Tuning a nanobody against a Thermoproteus MoaC domain protein

The target is a molybdopterin cofactor biosynthesis C (MoaC) domain-containing protein from Thermoproteus. The site spans several strands and their neighbouring loops, where hydrophobic side chains sit among many charged ones.

Target sequence: MMVDISAKGDVARYAEASAEASVADPIGCAVAASLAAKQAYRYIPLLHPVPLSASAECGGGAVEARAWTVWRTGVEMDALFGALVGAIAAGAASIRRLRVDTKIKGVEYRLEEPRGSVKISRPDLGYVVKAYGYIHLTSTAPIKAGSVEKGDPICAARTVAPLNAKRLCELLPVDCVKLEYANSKVEVGDDTVAVEVVLKGRDASPSLEALFAAGSALLTIWDMLKKYEKDENGQYPDTYVELGL

Starting nanobody (VHH): DVQLVESGGGLVQAGGSLRLSCAASGFTVGNSVMYWGRQAPGKGREWVSGINPKNGHTAYASSVKGRFTISRDNAKNTLYLQMNNLKPEDTALYYCAKQVSDDDDDDSDKPVNYWGQGTQVTVSS

The two are predicted to dock like this:
């Protein structure tokens, strides 16, 4: 269930997120990350729609995504989503340390929108593709106790993964893959939650889609756990996602 | 009481450099989210650069990245902004800030930030 924000006032909010990933096309990566950040609420089910500006920089083995708004909620999940999609657009098979680097409140920030075309190569890993990912958390105790305010993150992630697997073509200039099979497993450890996504495509390798499904499911878990993961300064010093094929 | 006192502003020609200082009291700079903002005449406060309390991660507005460097000296309880290759567009009143509130508690009586009085930077063309 979405958090009720009706009593909150509008505040200027900025967030920066990053991922460690190989970047073959820095401009395409930056454009894709920026555009995706603006659409994160469509793919992370409990995320509030936010009118935001976004930018990104890619290169040197990293994707950096930035979001800014004047709104009632922060934009760190939107920035994280941008960094995820940017890394996928850059051709990364492995995404490490996808994290929130900083959140700032109370000032205006003018982002420079990257310009350019996005061209994406689809790796051919066969028609059955598996992705694994982990979110590293301060604690999984709220999940195990069934006390997460926003609802059950495990059920949400299990549902989000196969749904989002079909939808990457809405975000990136790639042909939509006809999926014949989509399955996800979500397992709770002591300080991690693991996601496994298995996809079977008909006419193309669902390589990009498996990463997107796994990554967006893990970010759904993060969004539902924000209250429990933030420190007293509103930062996420110990929370990050990693995933790969 | 939280106090922030900026200094080091002045008049400089385009392409020049300045170093701003923000002396803090009433709290420890290294334990807070700290940042610089600026305000040009007739405009709102714009975020310039920030530094996180734990890992010291820094972030910059796109318009200043590569030219400005934020740093802190915890022993002196002071925040700095090194500004290089200054442009006329950088002309503004520069403030340092301490972020106060929990992200999700915007109905608090506490301010979102504490701000200093600012130091004027004027860049001539």
């Amino acid at each position: 269930m979405m958090v009720d924000i009706s009593a909150k006032g509008d505040v200027a909010r900025y967030a920066e997120a990053s991922a460690e990933a190989s970047v073959a096309d820095p401009i395409g990566c930056a454009v894709a990350a920026s555009l995706a950040a603006k659409q994160a609420y469509r793919y992370i089910p409990l995320l509030h729609p936010v009118p935001l500006s976004a930018s990104a920089e890619c290169g040197g083995g990293a994707v950096e995504a930035r979001a800014w708004t004047v709104w009632r909620t922060g934009v760190e999940m939107d920035a994280l989503f941008g960094a995820l999609v940017g890394a996928i657009a850059a051709g990364a098979a492995s995404i490490r340390r996808l994290r929130v680097d900083t959140k700032i409140k109370g000032v205006e920030y003018r982002l420079e929108e990257p310009r350019g075309s996005v061209k994406i190569s689809r790796p051919d890993l066969g028609y059955v593709v598996k992705a694994y990912g982990y979110i590293h958390l301060t604690s999984t105790a709220p999940i195990k106790a069934g006390s997460v305010e926003k609802g059950d993150p495990i059920c949400a992630a299990r549902t989000v993964a196969p749904l989002n697997a079909k939808r990457l073509c809405e975000l990136l200039p790639v042909d939509c893959v006809k999926l014949e099979y989509a399955n996800s497993k979500v397992e709770v450890g002591d300080d991690t939650v693991a996601v496994e996504v298995v996809l079977k495509g008909r006419d193309a390798s669902p390589s990009l889609e498996a990463l997107f499904a796994a990554g967006s499911a893990l970010l759904t878990i993060w969004d539902m756990l924000k209250k429990y993961e933030k420190d007293e300064n509103g930062q996420y010093p110990d929370t990050y996602v990693e995933l790969g094929l | 009481d939280v106090q922030l006192v900026e200094s080091g502003g002045g008049l400089v020609q385009a392409g020049g450099s300045l170093r701003l200082s923000c002396a803090a009291s009433g709290f420890t700079v290294g334990n807070s989210v700290m940042y610089w903002g600026r305000q040009a005449p007739g405009k709102g406060r714009e975020w310039v650069s920030g530094i996180n309390p734990k890992n010291g991660h820094t972030a910059y507005a796109s318009s200043v990245k590569g030219r400005f460097t934020i740093s802190r000296d915890n022993a002196k309880n002071t925040l700095y902004l090194q500004m290089n290759n200054l442009k006329p567009e950088d002309t503004a009143l520069y403030y340092c800030a301490k972020q106060v509130s929990d992200d999700d508690d915007d109905d608090s009586d506490k301010p979102v930030n504490y701000w200093g009085q600012g130091t004027q930077v004027t860049v001539s063309s």

All structures and binding effects here come from computation, not measurement. Numbering runs sequentially along each chain, with no antibody scheme. Target residues are always labelled as such, and the rest are the binder's. Each mutant is compared with the parent sequence, meaning the best design so far.

1. Phenylalanine in place of His57 (CDR2), glutamine in place of Asp106 (CDR3). Predicted verdict: neutral. Either ring at position 57 rests against target Asp101. Gln106 gives up a salt bridge to target Arg13 and only grazes target Lys8, so that bridge may be dispensable, unless the two mutations offset each other. The parent sequence stays.

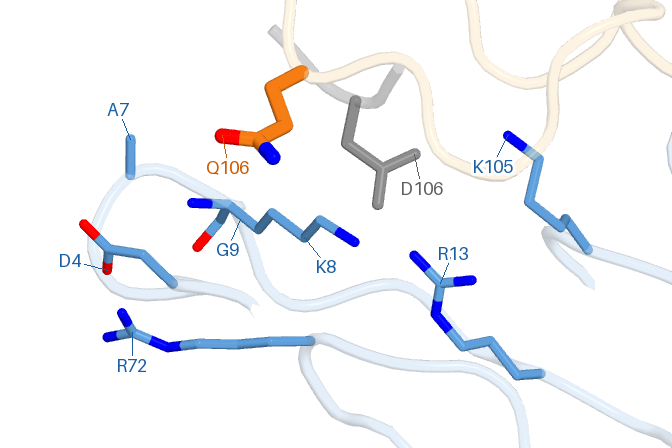
Glutamine in place of Asp106 near target Lys8 and Arg13, with the old side chain gray, the new one orange and target residues blue. Throughout, dashed lines are the polar contacts of just the one model drawn; some don't hold up in repeat predictions, and the text doesn't count them.

2. With arginine in place of His57 and glycine in place of Val112 (CDR3), predicted binding suffers badly. In the parent, His57 meets target Asp101 and Val112 lies against target Val11 and Lys105. The mutant cannot be placed reliably. Glycine probably removes useful hydrophobic contact, though the arginine may share the blame. Neither is kept.

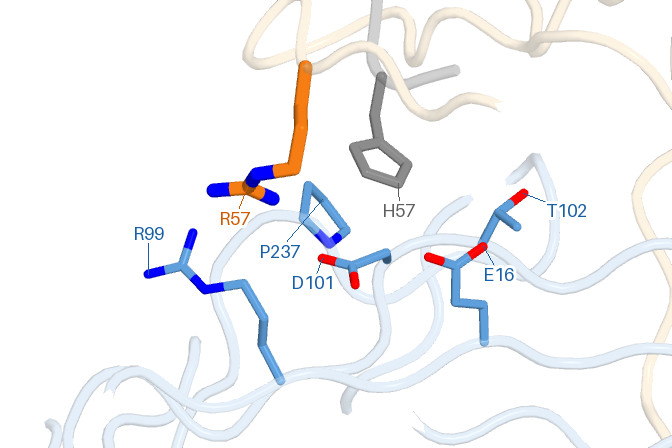
Arginine in place of His57, with target Glu16, Arg99 and Asp101.

3. Note on asparagine in place of Ser32, tryptophan in place of Tyr35 (both CDR1) and histidine in place of Asn52 (CDR2): modelled binding goes down. Tyr35 covers target Ile104 and Val107 and hydrogen-bonds to the target Lys105 backbone, while Asn52 bonds to target Thr102 and the target Asp101 backbone. Larger rings may not fit, but there is no dependable mutant pose to check. All three are dropped.

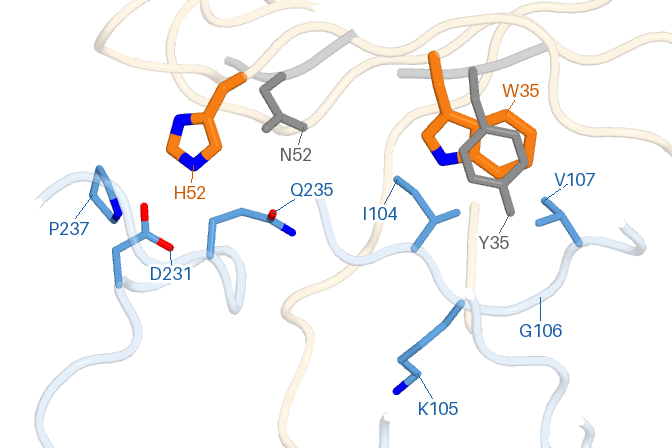
Histidine in place of Asn52 and tryptophan in place of Tyr35, with target Ile104, Val107 and Gln235.

4. When asparagines go in place of Asp106 and Asp107 in CDR3, binding is expected to strengthen. Position 106 trades its salt bridge for light contact with target Gly9, Arg13 and Arg72, and 107 has no stable partner either way. Pro53 gains contact with target Gln235, while framework Arg45 loses its backbone bond to target Glu108. The contacts offer no clear explanation, though thinning a run of six aspartates may ease repulsion within the loop. This becomes the parent sequence.

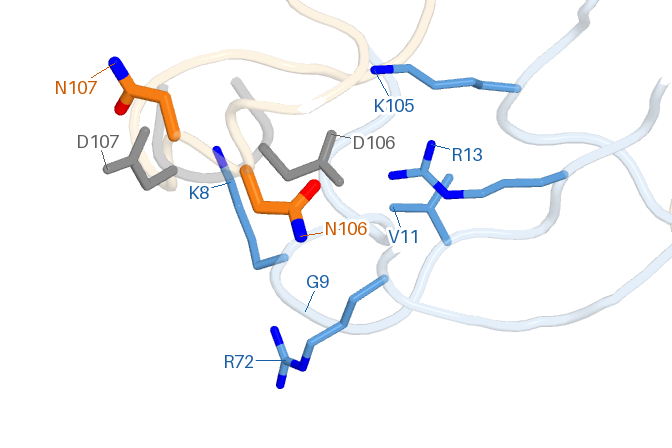
Asparagines in place of Asp106 and Asp107, with target Gly9, Arg13 and Arg72.

5. Alanine in place of Gly50, phenylalanine in place of Asn55 (both CDR2), asparagine in place of Asp109 (CDR3). Predicted verdict: a large loss. Ala50 sits more closely on target Ile104, position 55 moves from skimming target Arg99 to leaning on target Pro237, and 109 remains unengaged. Added contact does not explain a loss, although crowding at 50 or an exposed ring at 55 might. The parent stands.

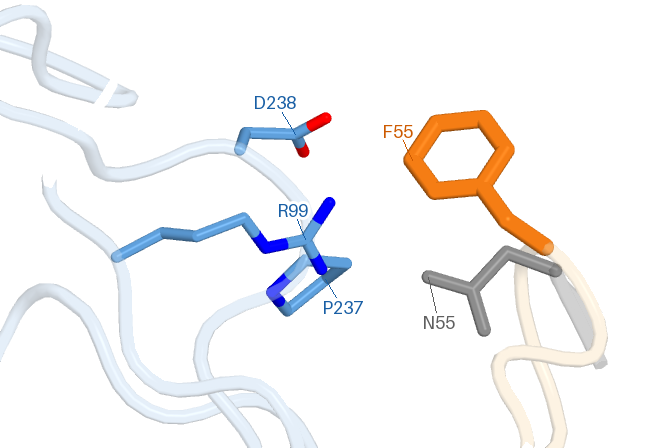
Phenylalanine in place of Asn55, with target Arg99, Pro237 and Asp238.

6. As for arginine in place of Asn31 (CDR1), arginine in place of Asp103 and tyrosine in place of Asp104 (both CDR3), computed binding suffers. Position 31 keeps its backbone bond to target Asn233. Asp103 has salt bridges to target Arg13, Lys103 and Lys230, whereas Arg103 lies along target Lys230 and Asp231, bonding to the former's backbone. Tyr104 reaches target Lys227. Reversing a charge beside that basic cluster is a plausible cost, and the set is discarded.

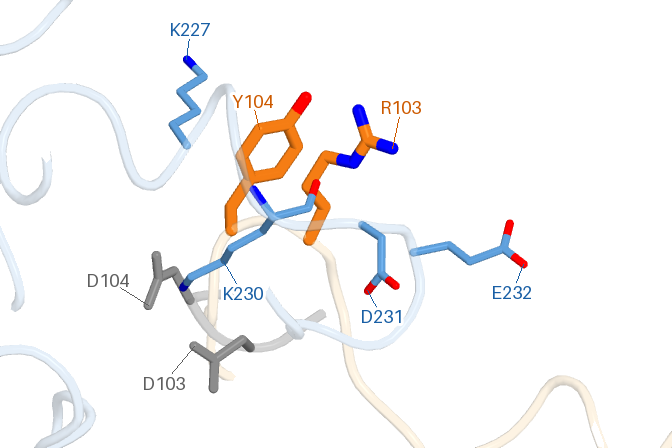
Arginine in place of Asp103 and tyrosine in place of Asp104 near target Lys227 and Lys230, with the old binder laid onto the new pose.

7. Note on aspartate in place of Asn55, plus glycine in place of Ser101 and threonine in place of Lys110 in CDR3: predicted binding goes up. Asp55 only brushes target Arg99, Gly101 adds a faint touch on target Gly234, and 110 still has no lasting contact. Elsewhere, Tyr35 and the Val100 backbone gain hydrogen bonds to target Lys105, and Arg45 regains target Glu108. Glycine may let CDR3 settle better, but its effect is not isolated. All three carry forward.

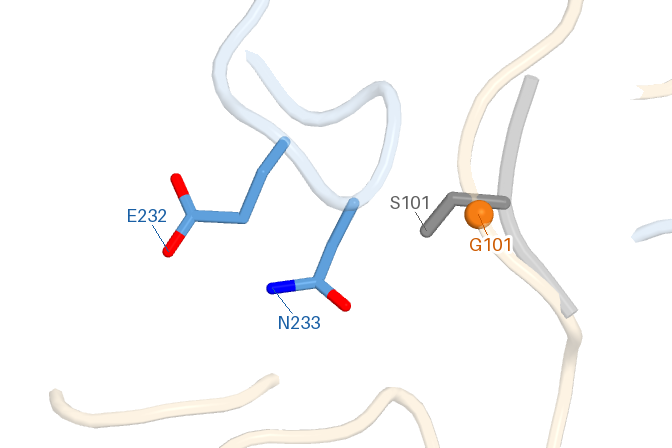
Glycine in place of Ser101, with target Glu232 and Asn233.

8. When leucine goes in place of Ser32, with threonine in place of Pro53 and arginine in place of Lys54 in CDR2, binding is expected to weaken sharply. In the parent, Ser32 grazes target Asn233, Pro53 rests on it, and Lys54 pairs with target Glu232. No trustworthy pose emerges for the mutant, so lost proline rigidity or excess bulk at 32 are only guesses. None is retained.

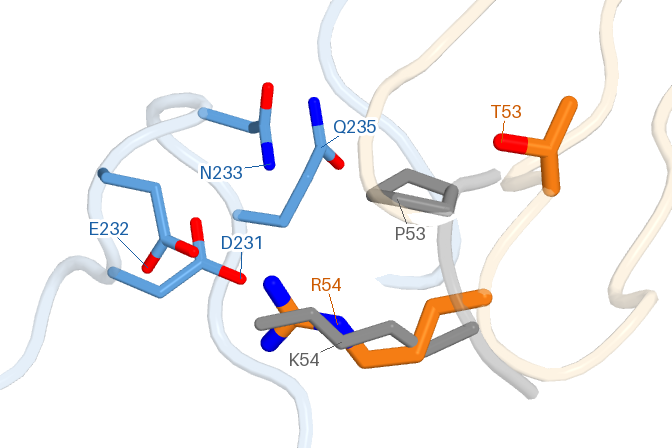
Arginine in place of Lys54 and threonine in place of Pro53 near target Glu232 and Asn233, with the mutant laid onto the earlier design's pose.

9. Asparagine in place of Ala59 (CDR2), aspartate in place of Gln99 (CDR3). Computed verdict: a heavy loss. Position 59 stays in marginal contact with target Glu16 and Thr102. Asp99 keeps the hydrogen bond to the target Lys105 backbone but loses glutamine's packing against target Ile104 and Lys105. Val100 also loses its bond, and framework Trp115 leaves target Val107. A shorter, charged side chain probably suits this spot poorly. The parent is unchanged.

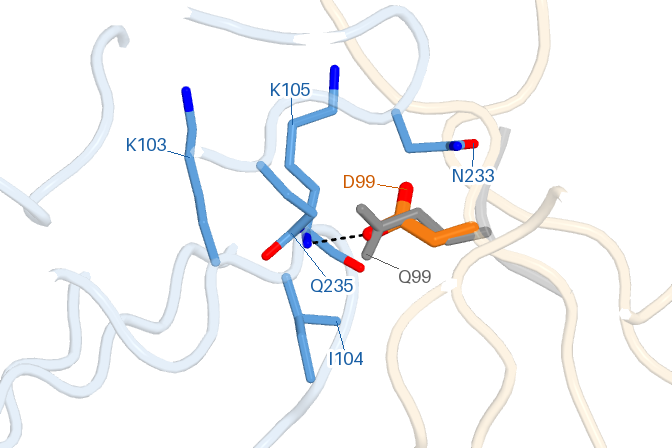
Aspartate in place of Gln99, with target Ile104 and Lys105.

10. On the matter of arginine in place of Asp102 and tyrosine in place of Asp103, both in CDR3, modelled binding suffers greatly. Position 102 remains loosely engaged. Tyr103 lies across target Lys103, Ile104 and Lys105 but forfeits salt bridges to target Arg13 and Lys103, and the hydrogen bonds from Tyr35, Arg45 and Val100 disappear. As in mutant 6, packing seems a poor substitute for the acid at 103. Both are dropped.

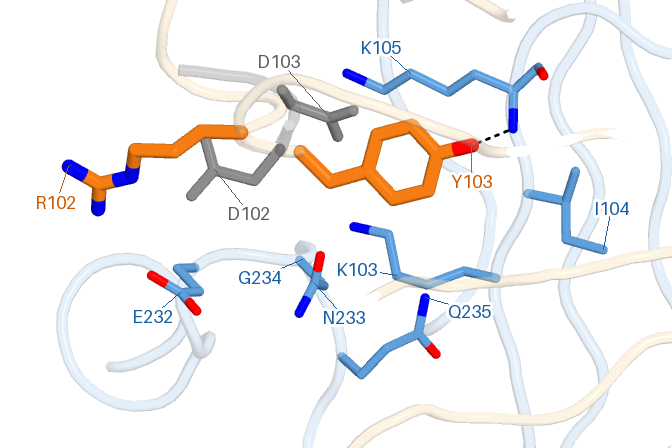
Tyrosine in place of Asp103 and arginine in place of Asp102, with target Lys103, Lys105 and Glu232.

11. Note on isoleucine in place of Asn52 and tyrosine in place of Asn107: predicted binding goes down. Ile52 contacts target Gln235, but its side chain cannot make asparagine's hydrogen bonds to target Asp101 and Thr102. Tyr107 finds target Lys8, while Arg45 and Trp115 lose their contacts. The missing polar anchor at 52 is a likely cause, consistent with mutant 3. The parent stays.

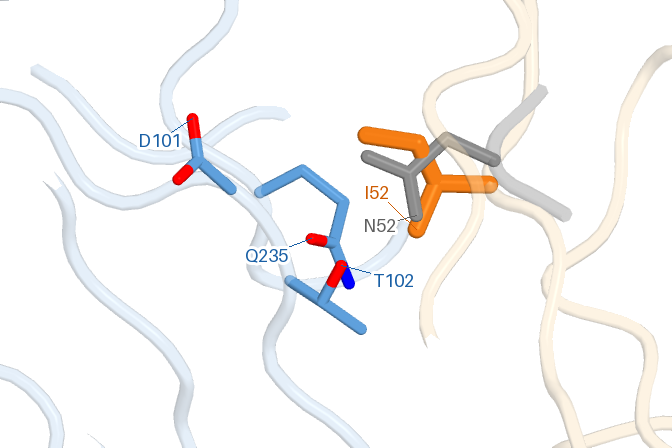
Isoleucine in place of Asn52, with target Asp101, Thr102 and Gln235.

12. When serine returns in place of Gly101 and aspartate in place of Asn107, binding is expected to weaken. Ser101 skims target Glu232 and Asn233, and Asp107 just reaches target Lys8 and Arg13. Tyr35 and Val100 lose their bonds to target Lys105, and Trp115 leaves target Val107. Those same bonds appear with glycine in mutant 7, which suggests an effect on loop shape. Neither reversion is kept.

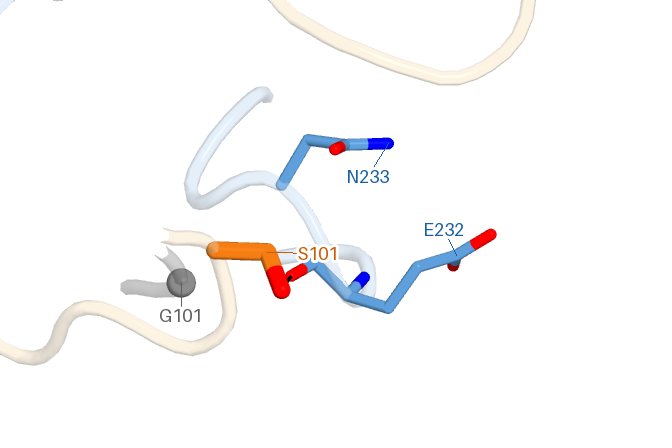
Serine in place of Gly101, with target Glu232 and Asn233.

13. Arginine in place of Ser32, leucine in place of Asp102. Predicted verdict: a loss. Position 32 still grazes target Asn233, and Leu102 keeps only glancing contact with target Lys105, Glu232 and Asn233. Tyr35, Arg45 and Val100 lose their hydrogen bonds, so the cost may be indirect, and the local contacts single out neither mutation. The parent holds.

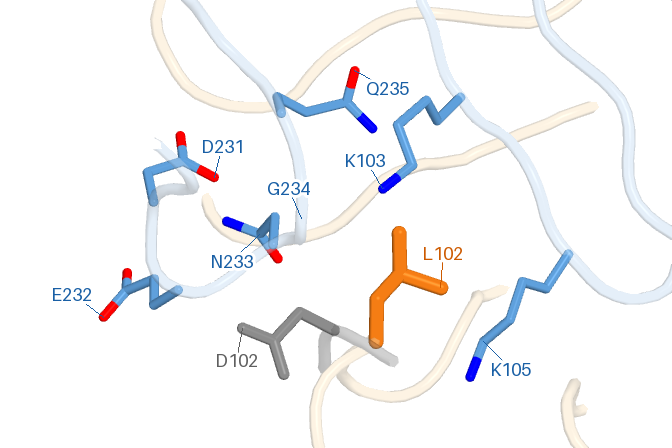
Leucine in place of Asp102, with target Lys105, Glu232 and Asn233.

14. With leucine in place of Tyr35 and histidine in place of Asp102, computed binding improves. Leu35 stays on target Ile104 but gives up target Val107 and the bond to target Lys105. His102 lightly touches target Lys105 and Glu232, and the Arg45 and Val100 bonds go. These lost contacts cannot explain a gain. Leucine may fit more easily, or histidine may suit the nearby acidic loop, though simply removing the charge at 102 is not enough in mutants 10 and 13. Both are kept.

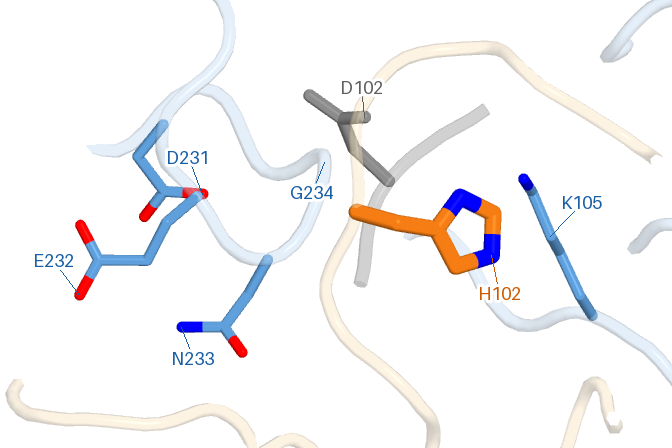
Histidine in place of Asp102, with target Lys105, Asp231 and Glu232.

Mutant 14 is the best design overall, with a confidently modelled interface and far better predicted binding than the start. It carries Leu35, Asp55, Gly101, His102, Asn106, Asn107 and Thr110.

Final sequence: DVQLVESGGGLVQAGGSLRLSCAASGFTVGNSVMLWGRQAPGKGREWVSGINPKDGHTAYASSVKGRFTISRDNAKNTLYLQMNNLKPEDTALYYCAKQVGHDDDNNSDTPVNYWGQGTQVTVSS

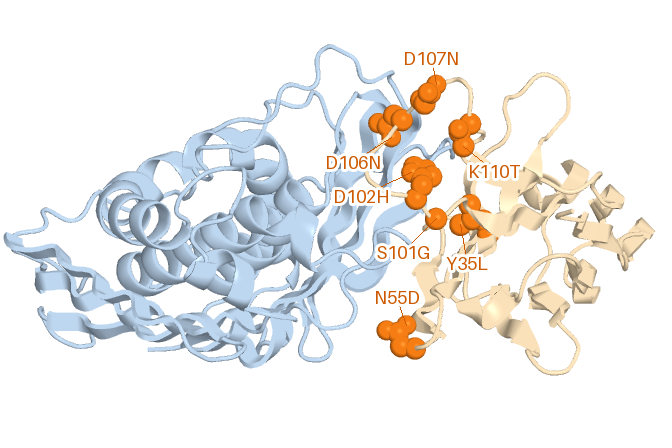
The whole final complex, with the target pale blue, the binder pale orange and side chains that differ from the start as orange spheres.

So what does this target want? The predictions favor a hydrophobic centre: framework Trp47 against target Tyr14, Ile104, Val107 and Tyr109, supported by Leu35, Val112 and Trp115. Around it they favor neutral amides that hydrogen-bond to the strand, with Asn52 at target Asp101 and Thr102, and Gln99 and Asn113 at the target Lys105 backbone. Complementary charges complete the model, pairing Asp55 with target Arg99, Asp104 with target Lys230, and Lys65 with target Glu57 and Glu64.

In CDR3 they favor glycine at 101 and fewer acids overall, while keeping Asp103, even though its salt bridges are absent from the final model. They argue against shortening Gln99 or Val112, replacing Asn52, or enlarging Ser32. Since every mutant combines mutations, these preferences for single positions remain inferences.